# A nanobody against a Bradyrhizobium response regulator

Target, a Bradyrhizobium response regulator: MLRKRIGQSRRGRRRILIVDDHPLMRRGLAALISAEPDLIVCAEAATLQDGLVAIAVTQPDLVIADLSLIHGDGLELVREVRSRHRDLRILALSMHDSPLYVRRAFAAGADGYLAKHLMTETLLPAIRSVLRGETYGTPED

Starting nanobody (VHH): QLQLVESGGGLVQAGGSMRLSCAASRNIGVNHVGWHRQAPGKQRELVAKISSGGTDYADSVKGRFTISRDNTKNTVYLQMNSLKVEDTAVYYCAAFDEFTLMVYWGQGTQVTVSS

Numbering runs sequentially along each chain, without an antibody numbering scheme. The site on the target combines a stretch of strand and loop, Val41 to Ala46, with a helical face bearing Gln49, Asp50, Val53, Val57 and Thr58. The binder's CDR3 spans both surfaces, while His32 of CDR1 and framework residues Arg44 and Trp105 meet the helix.

All structures and outcomes here are computed predictions, and none has been checked by experiment. Each variant is built on the template, meaning the best design so far.

## CDR2, outside the contact surface

Relative to the starting template, Ser52→Asp is predicted to bind better. Neither side chain at this CDR2 position keeps a steady contact with the target, so the contacts do not explain the gain. Asp52 is carried forward.

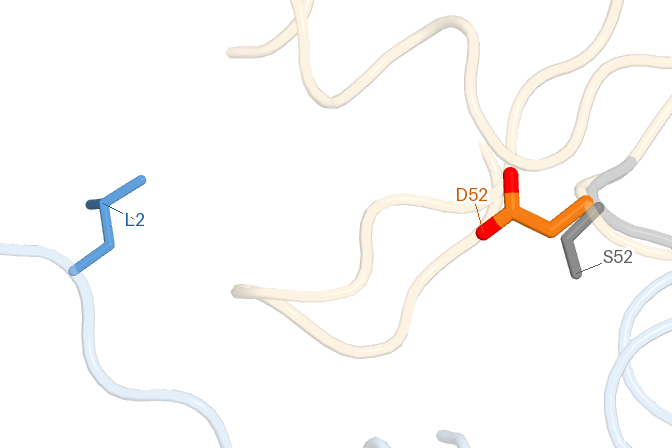
Ser52→Asp with target Leu2, showing the old side chain in gray, the new one in orange and the target in blue. Only one of the repeated predictions is pictured each time, with dashes for its possible hydrogen bonds; the discussion ignores those that don't recur across predictions.

## CDR3 across the strand and helix

Swap in Phe96→Leu and the binder is predicted to end up much weaker. The phenylalanine ring bridges target Ala43 on the strand and Val57 and Thr58 on the helix, whereas leucine only grazes target Cys42, Ala43 and Thr58. The binder shifts, gaining a hydrogen bond from its Lys49 to the backbone of target Ala56, but this apparently cannot make up for the ring. Phe96 stays.

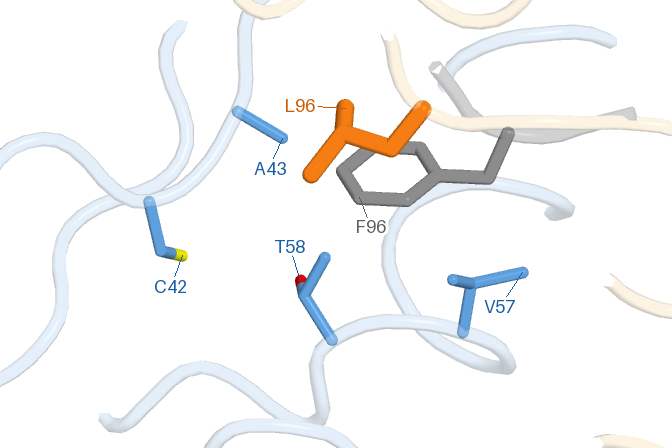
Phe96→Leu with target Cys42, Ala43, Val57 and Thr58.

Introducing Val103→Asn sharply lowers the predicted affinity. Valine rests against target Asp50 and Val53, and with asparagine the binder cannot be placed reliably. A polar amide probably suits this spot poorly, since burying it costs hydrogen bonds to water. Val103 stays.

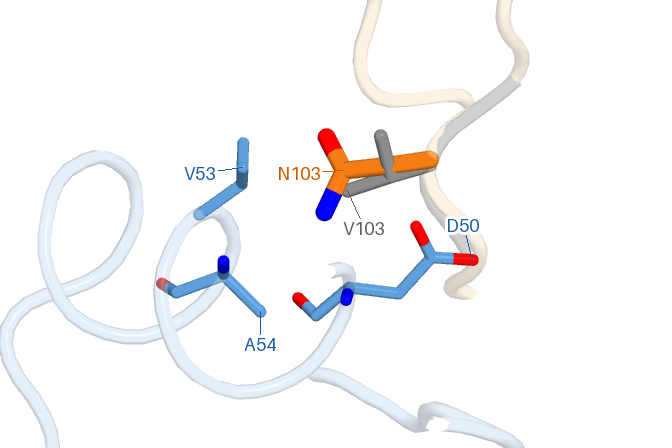
Val103→Asn, overlaid on the template's pose, with target Asp50, Val53 and Ala54.

For Phe96→Val, the computed consequence for complex formation is a large loss. Valine still touches target Ala43 and Thr58 but no longer reaches Val57. The binder repositions, making new helix contacts while its Trp105 loses target Gln49. As with leucine, a smaller aliphatic group seems unable to replace the ring, and the template is unchanged.

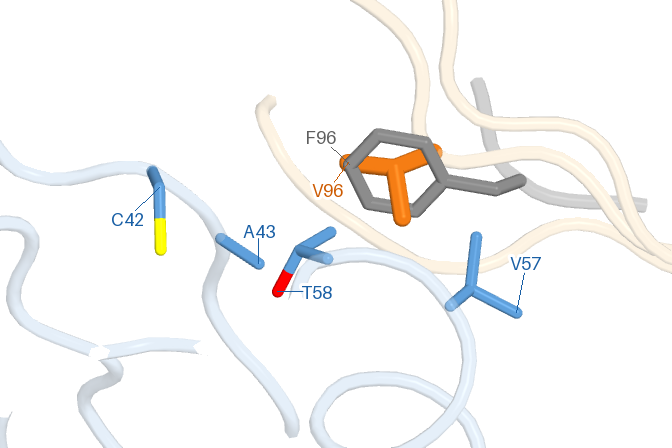
Phe96→Val with target Cys42, Ala43, Val57 and Thr58.

Introduce Phe99→Glu + Leu101→Met and the result is a steep decline in predicted binding. In the template, Phe99 has no lasting contact, while Leu101 lies against target Ile6, Val41, Cys42 and Ala43 and forms a backbone-to-backbone hydrogen bond with target Glu44. The variant has no dependable binding arrangement and is dropped. Losing leucine's fit is a plausible cause, but the two mutations cannot be separated.

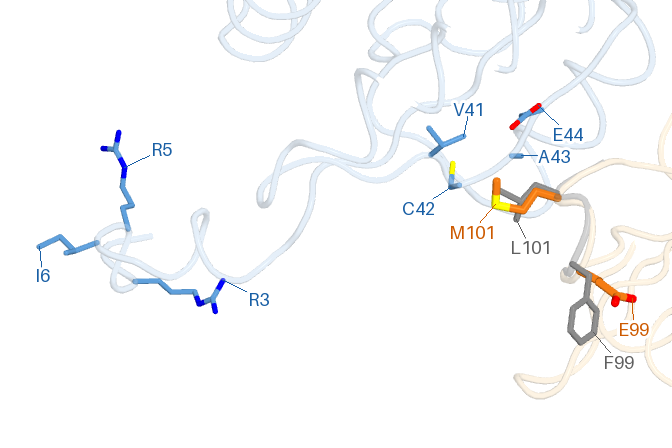
Phe99→Glu + Leu101→Met with target Arg3, Arg5, Ile6 and Val41 to Glu44.

Where Phe99→Lys + Leu101→Phe is made, modelled affinity falls steeply. Again the model cannot settle on a placement. A bulky ring may not fit the strand surface that leucine covers, although the added positive charge could also contribute. Neither mutation is kept.

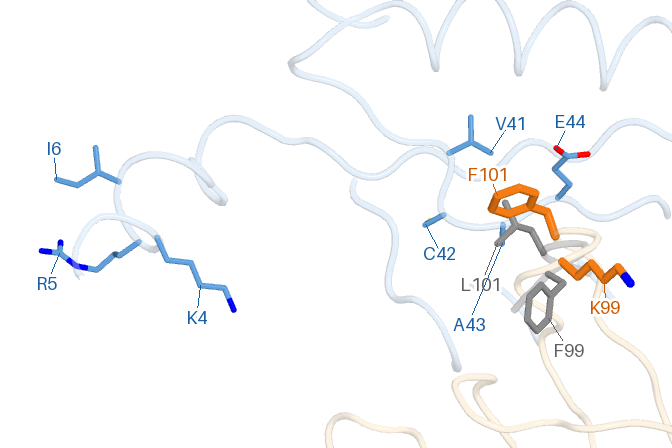
Phe99→Lys + Leu101→Phe with target Lys4, Arg5, Ile6 and Val41 to Glu44.

## CDR1 at the helix, CDR3 along the strand

Relative to the template, His32→Tyr is expected to bind better. Both side chains lean on target Val57, so the partner is the same. The larger tyrosine ring may cover that hydrophobic side chain more fully. Tyr32 joins Asp52 in the template.

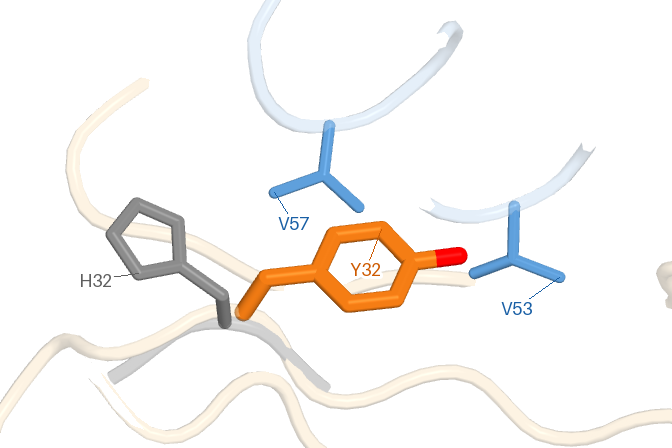
His32→Tyr with target Val53 and Val57.

Swap in Tyr32→Trp + Leu101→Val and the binder is predicted to end up far weaker. Tryptophan reaches target Val53 as well as Val57. Valine keeps the backbone hydrogen bond and touches target Ala43 and Glu44, but gives up Val41 and Cys42. Binder Arg44 also stops packing against target Gln49. Either mutation could be responsible, and both are discarded.

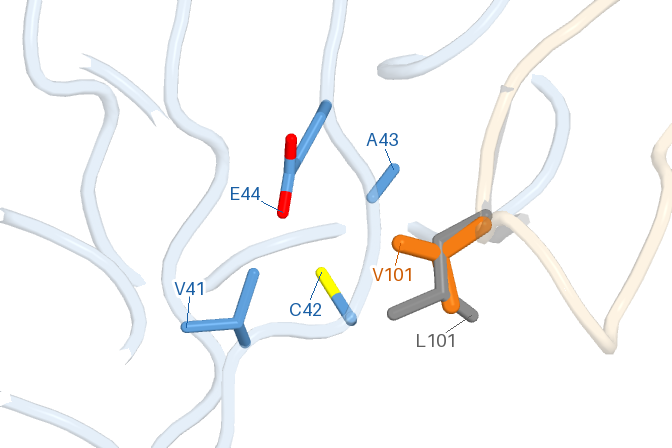
Leu101→Val with target Val41, Cys42, Ala43 and Glu44.

Introducing Leu101→Ser greatly lowers the expected affinity. The backbone hydrogen bond to target Glu44 survives, but the packing against target Val41, Cys42 and Ala43 disappears. This suggests that backbone pairing is not enough without a hydrophobic side chain covering the patch beside it. Leu101 stays.

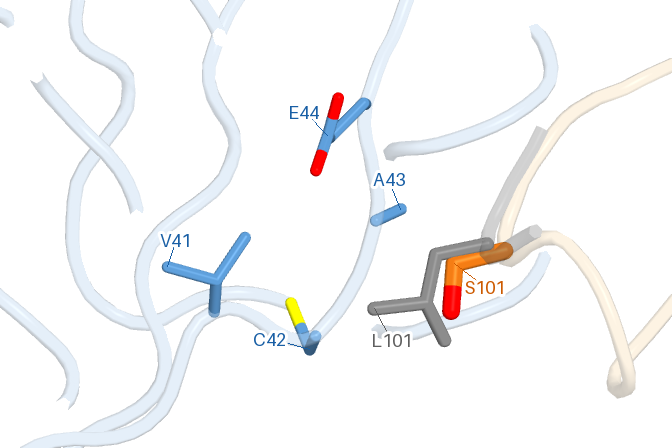
Leu101→Ser with target Val41, Cys42, Ala43 and Glu44.

Phe99→Leu makes essentially no difference to predicted complex formation. Neither residue holds a contact with the target, which fits a position that accepts either hydrophobic group. The template retains Phe99.

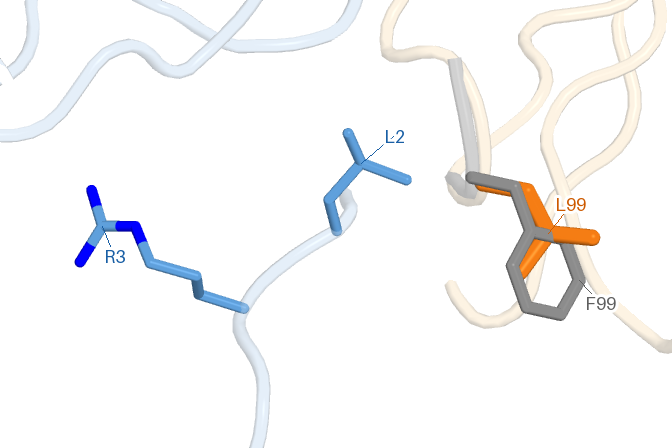
Phe99→Leu with target Leu2 and Arg3.

Introduce Phe96→Leu + Phe99→Tyr and what follows is a large decline in computed binding. Leu96 only brushes target Cys42, Ala43, Val57 and Thr58, and Tyr99 finds no steady partner. The binder moves, and its Arg44 and Trp105 both lose their packing against target Gln49. Phe96→Leu alone does similar damage on an earlier template, making it the likely cause. The variant is set aside.

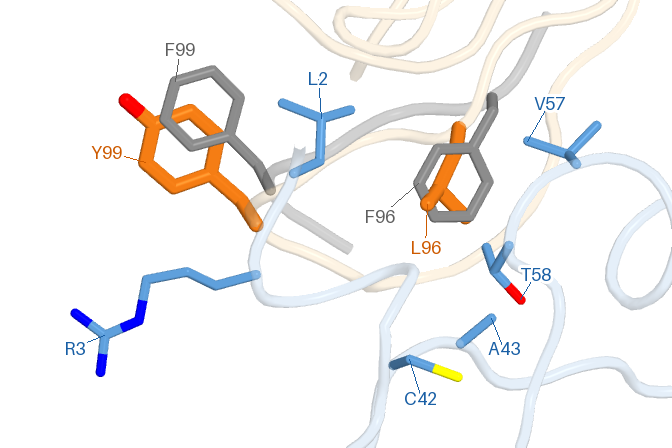
Phe96→Leu + Phe99→Tyr with target Leu2, Arg3, Cys42, Ala43, Val57 and Thr58.

Where Leu101→Asp is made, predicted affinity plunges. Leucine covers target Val41, Cys42 and Ala43, whereas the aspartate variant has no trustworthy docked position. A carboxylate is probably costly against this nonpolar patch, especially beside the negative charge of target Glu44. The template keeps leucine.

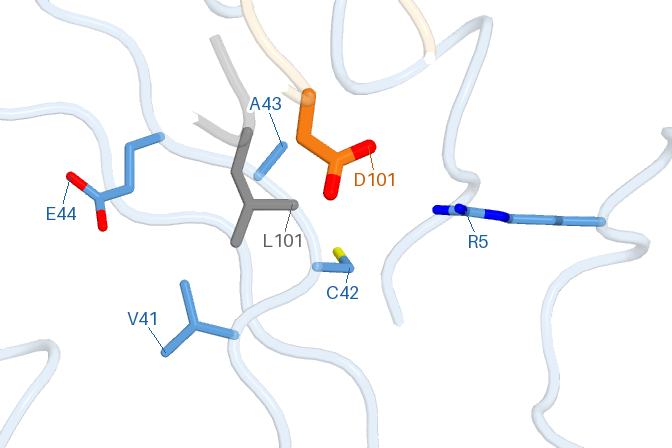
Leu101→Asp with target Arg5 and Val41 to Glu44.

## CDR1 and the edges of the site

Relative to the template, Tyr32→Phe is predicted to bind worse. The ring still sits on target Val57, and only the hydroxyl is removed. That group appears to help, but the contacts show no hydrogen bond to the target that would explain why. Tyr32 stays.

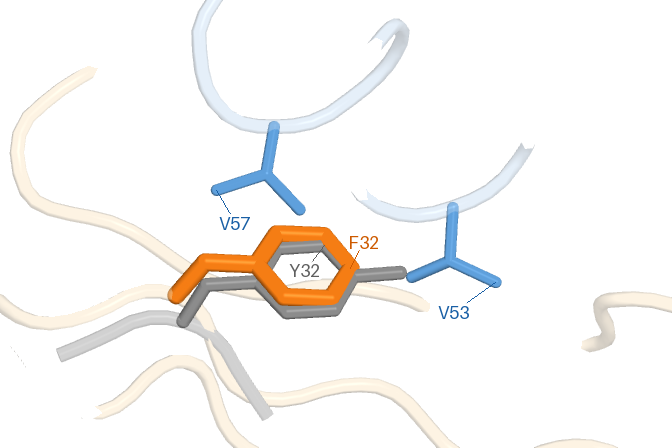
Tyr32→Phe with target Val53 and Val57.

Swap in Tyr32→Asp + Asp52→Ser and the expected result is a much weaker binder. Asp32 still touches target Val57, though a short, charged side chain is probably a poor partner for valine. Position 52 remains out of contact, but the reversion undoes an earlier gain. Both mutations may contribute, and neither is kept.

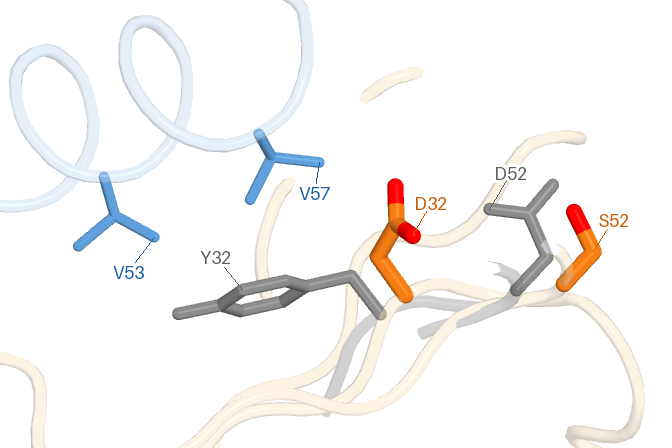
Tyr32→Asp + Asp52→Ser with target Val53 and Val57.

Introducing Ile28→Thr + Phe99→Leu raises the predicted affinity. Neither position contacts the target steadily before or after, and binder Met102 loses its contact with target Ala45, so the interface offers no clear explanation. Because Phe99→Leu alone is neutral on the same template, the gain probably comes from Thr28 in CDR1 or from the combination. Both enter the template.

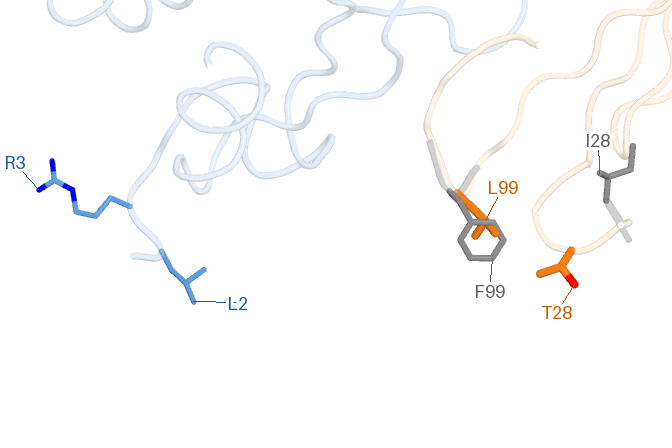
Ile28→Thr + Phe99→Leu with target Leu2 and Arg3.

For Tyr32→Val + Met102→Lys, the modelled consequence is a large loss of binding. Valine maintains contact with target Val57 but lacks the ring. In CDR3, methionine lies against target Glu44, whereas lysine brings a positive charge close to target Arg26. Repulsion and reduced packing are both plausible causes, and neither is isolated. The template stands.

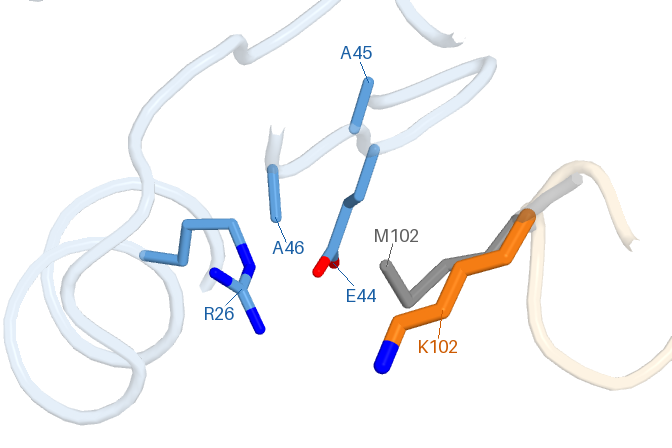
Met102→Lys with target Arg26, Glu44, Ala45 and Ala46.

## The whole interface

The best design carries Ile28→Thr + His32→Tyr + Ser52→Asp + Phe99→Leu. It is predicted to bind far better than the starting nanobody, and its interface is modelled with confidence.

Final sequence: QLQLVESGGGLVQAGGSMRLSCAASRNTGVNYVGWHRQAPGKQRELVAKISDGGTDYADSVKGRFTISRDNTKNTVYLQMNSLKVEDTAVYYCAAFDELTLMVYWGQGTQVTVSS

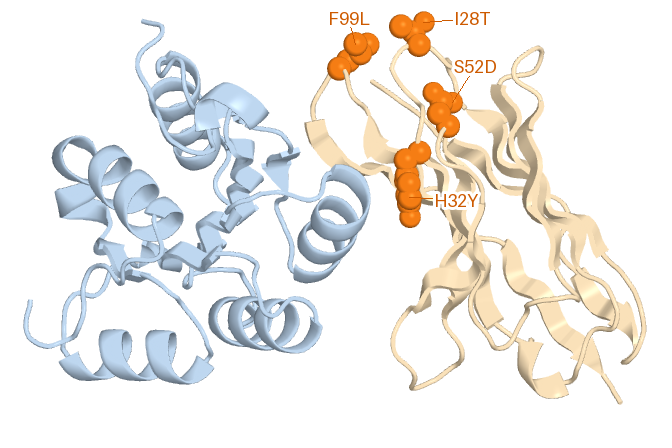
The final complex, with the target in pale blue, the binder in pale orange and side chains that differ from the start as orange spheres.

The predictions favor a hydrophobic CDR3 spanning the target's strand and helix. On the binder, that means an aromatic Phe96 bridging target Ala43, Val57 and Thr58; Leu101 covering target Val41 to Ala43 while its backbone pairs with Glu44; and a nonpolar Val103 against target Asp50, Val53 and Ala54. Over target Val57, tyrosine is preferred to histidine or phenylalanine at binder position 32.

Binder Arg44 and Trp105 hydrogen-bond to target Gln49 and Asp50, respectively, though no variant tests them. Away from the contacts, the predictions also favor binder Asp52 and the pairing of Thr28 with Leu99, for reasons that remain unclear.

The predictions argue against smaller aliphatic residues at binder position 96, small polar or acidic residues at 101, and a polar amide at 103. Other hydrophobic replacements for Leu101, and a positive charge at 102 near target Arg26, also look unfavorable, although that evidence comes only from paired mutations.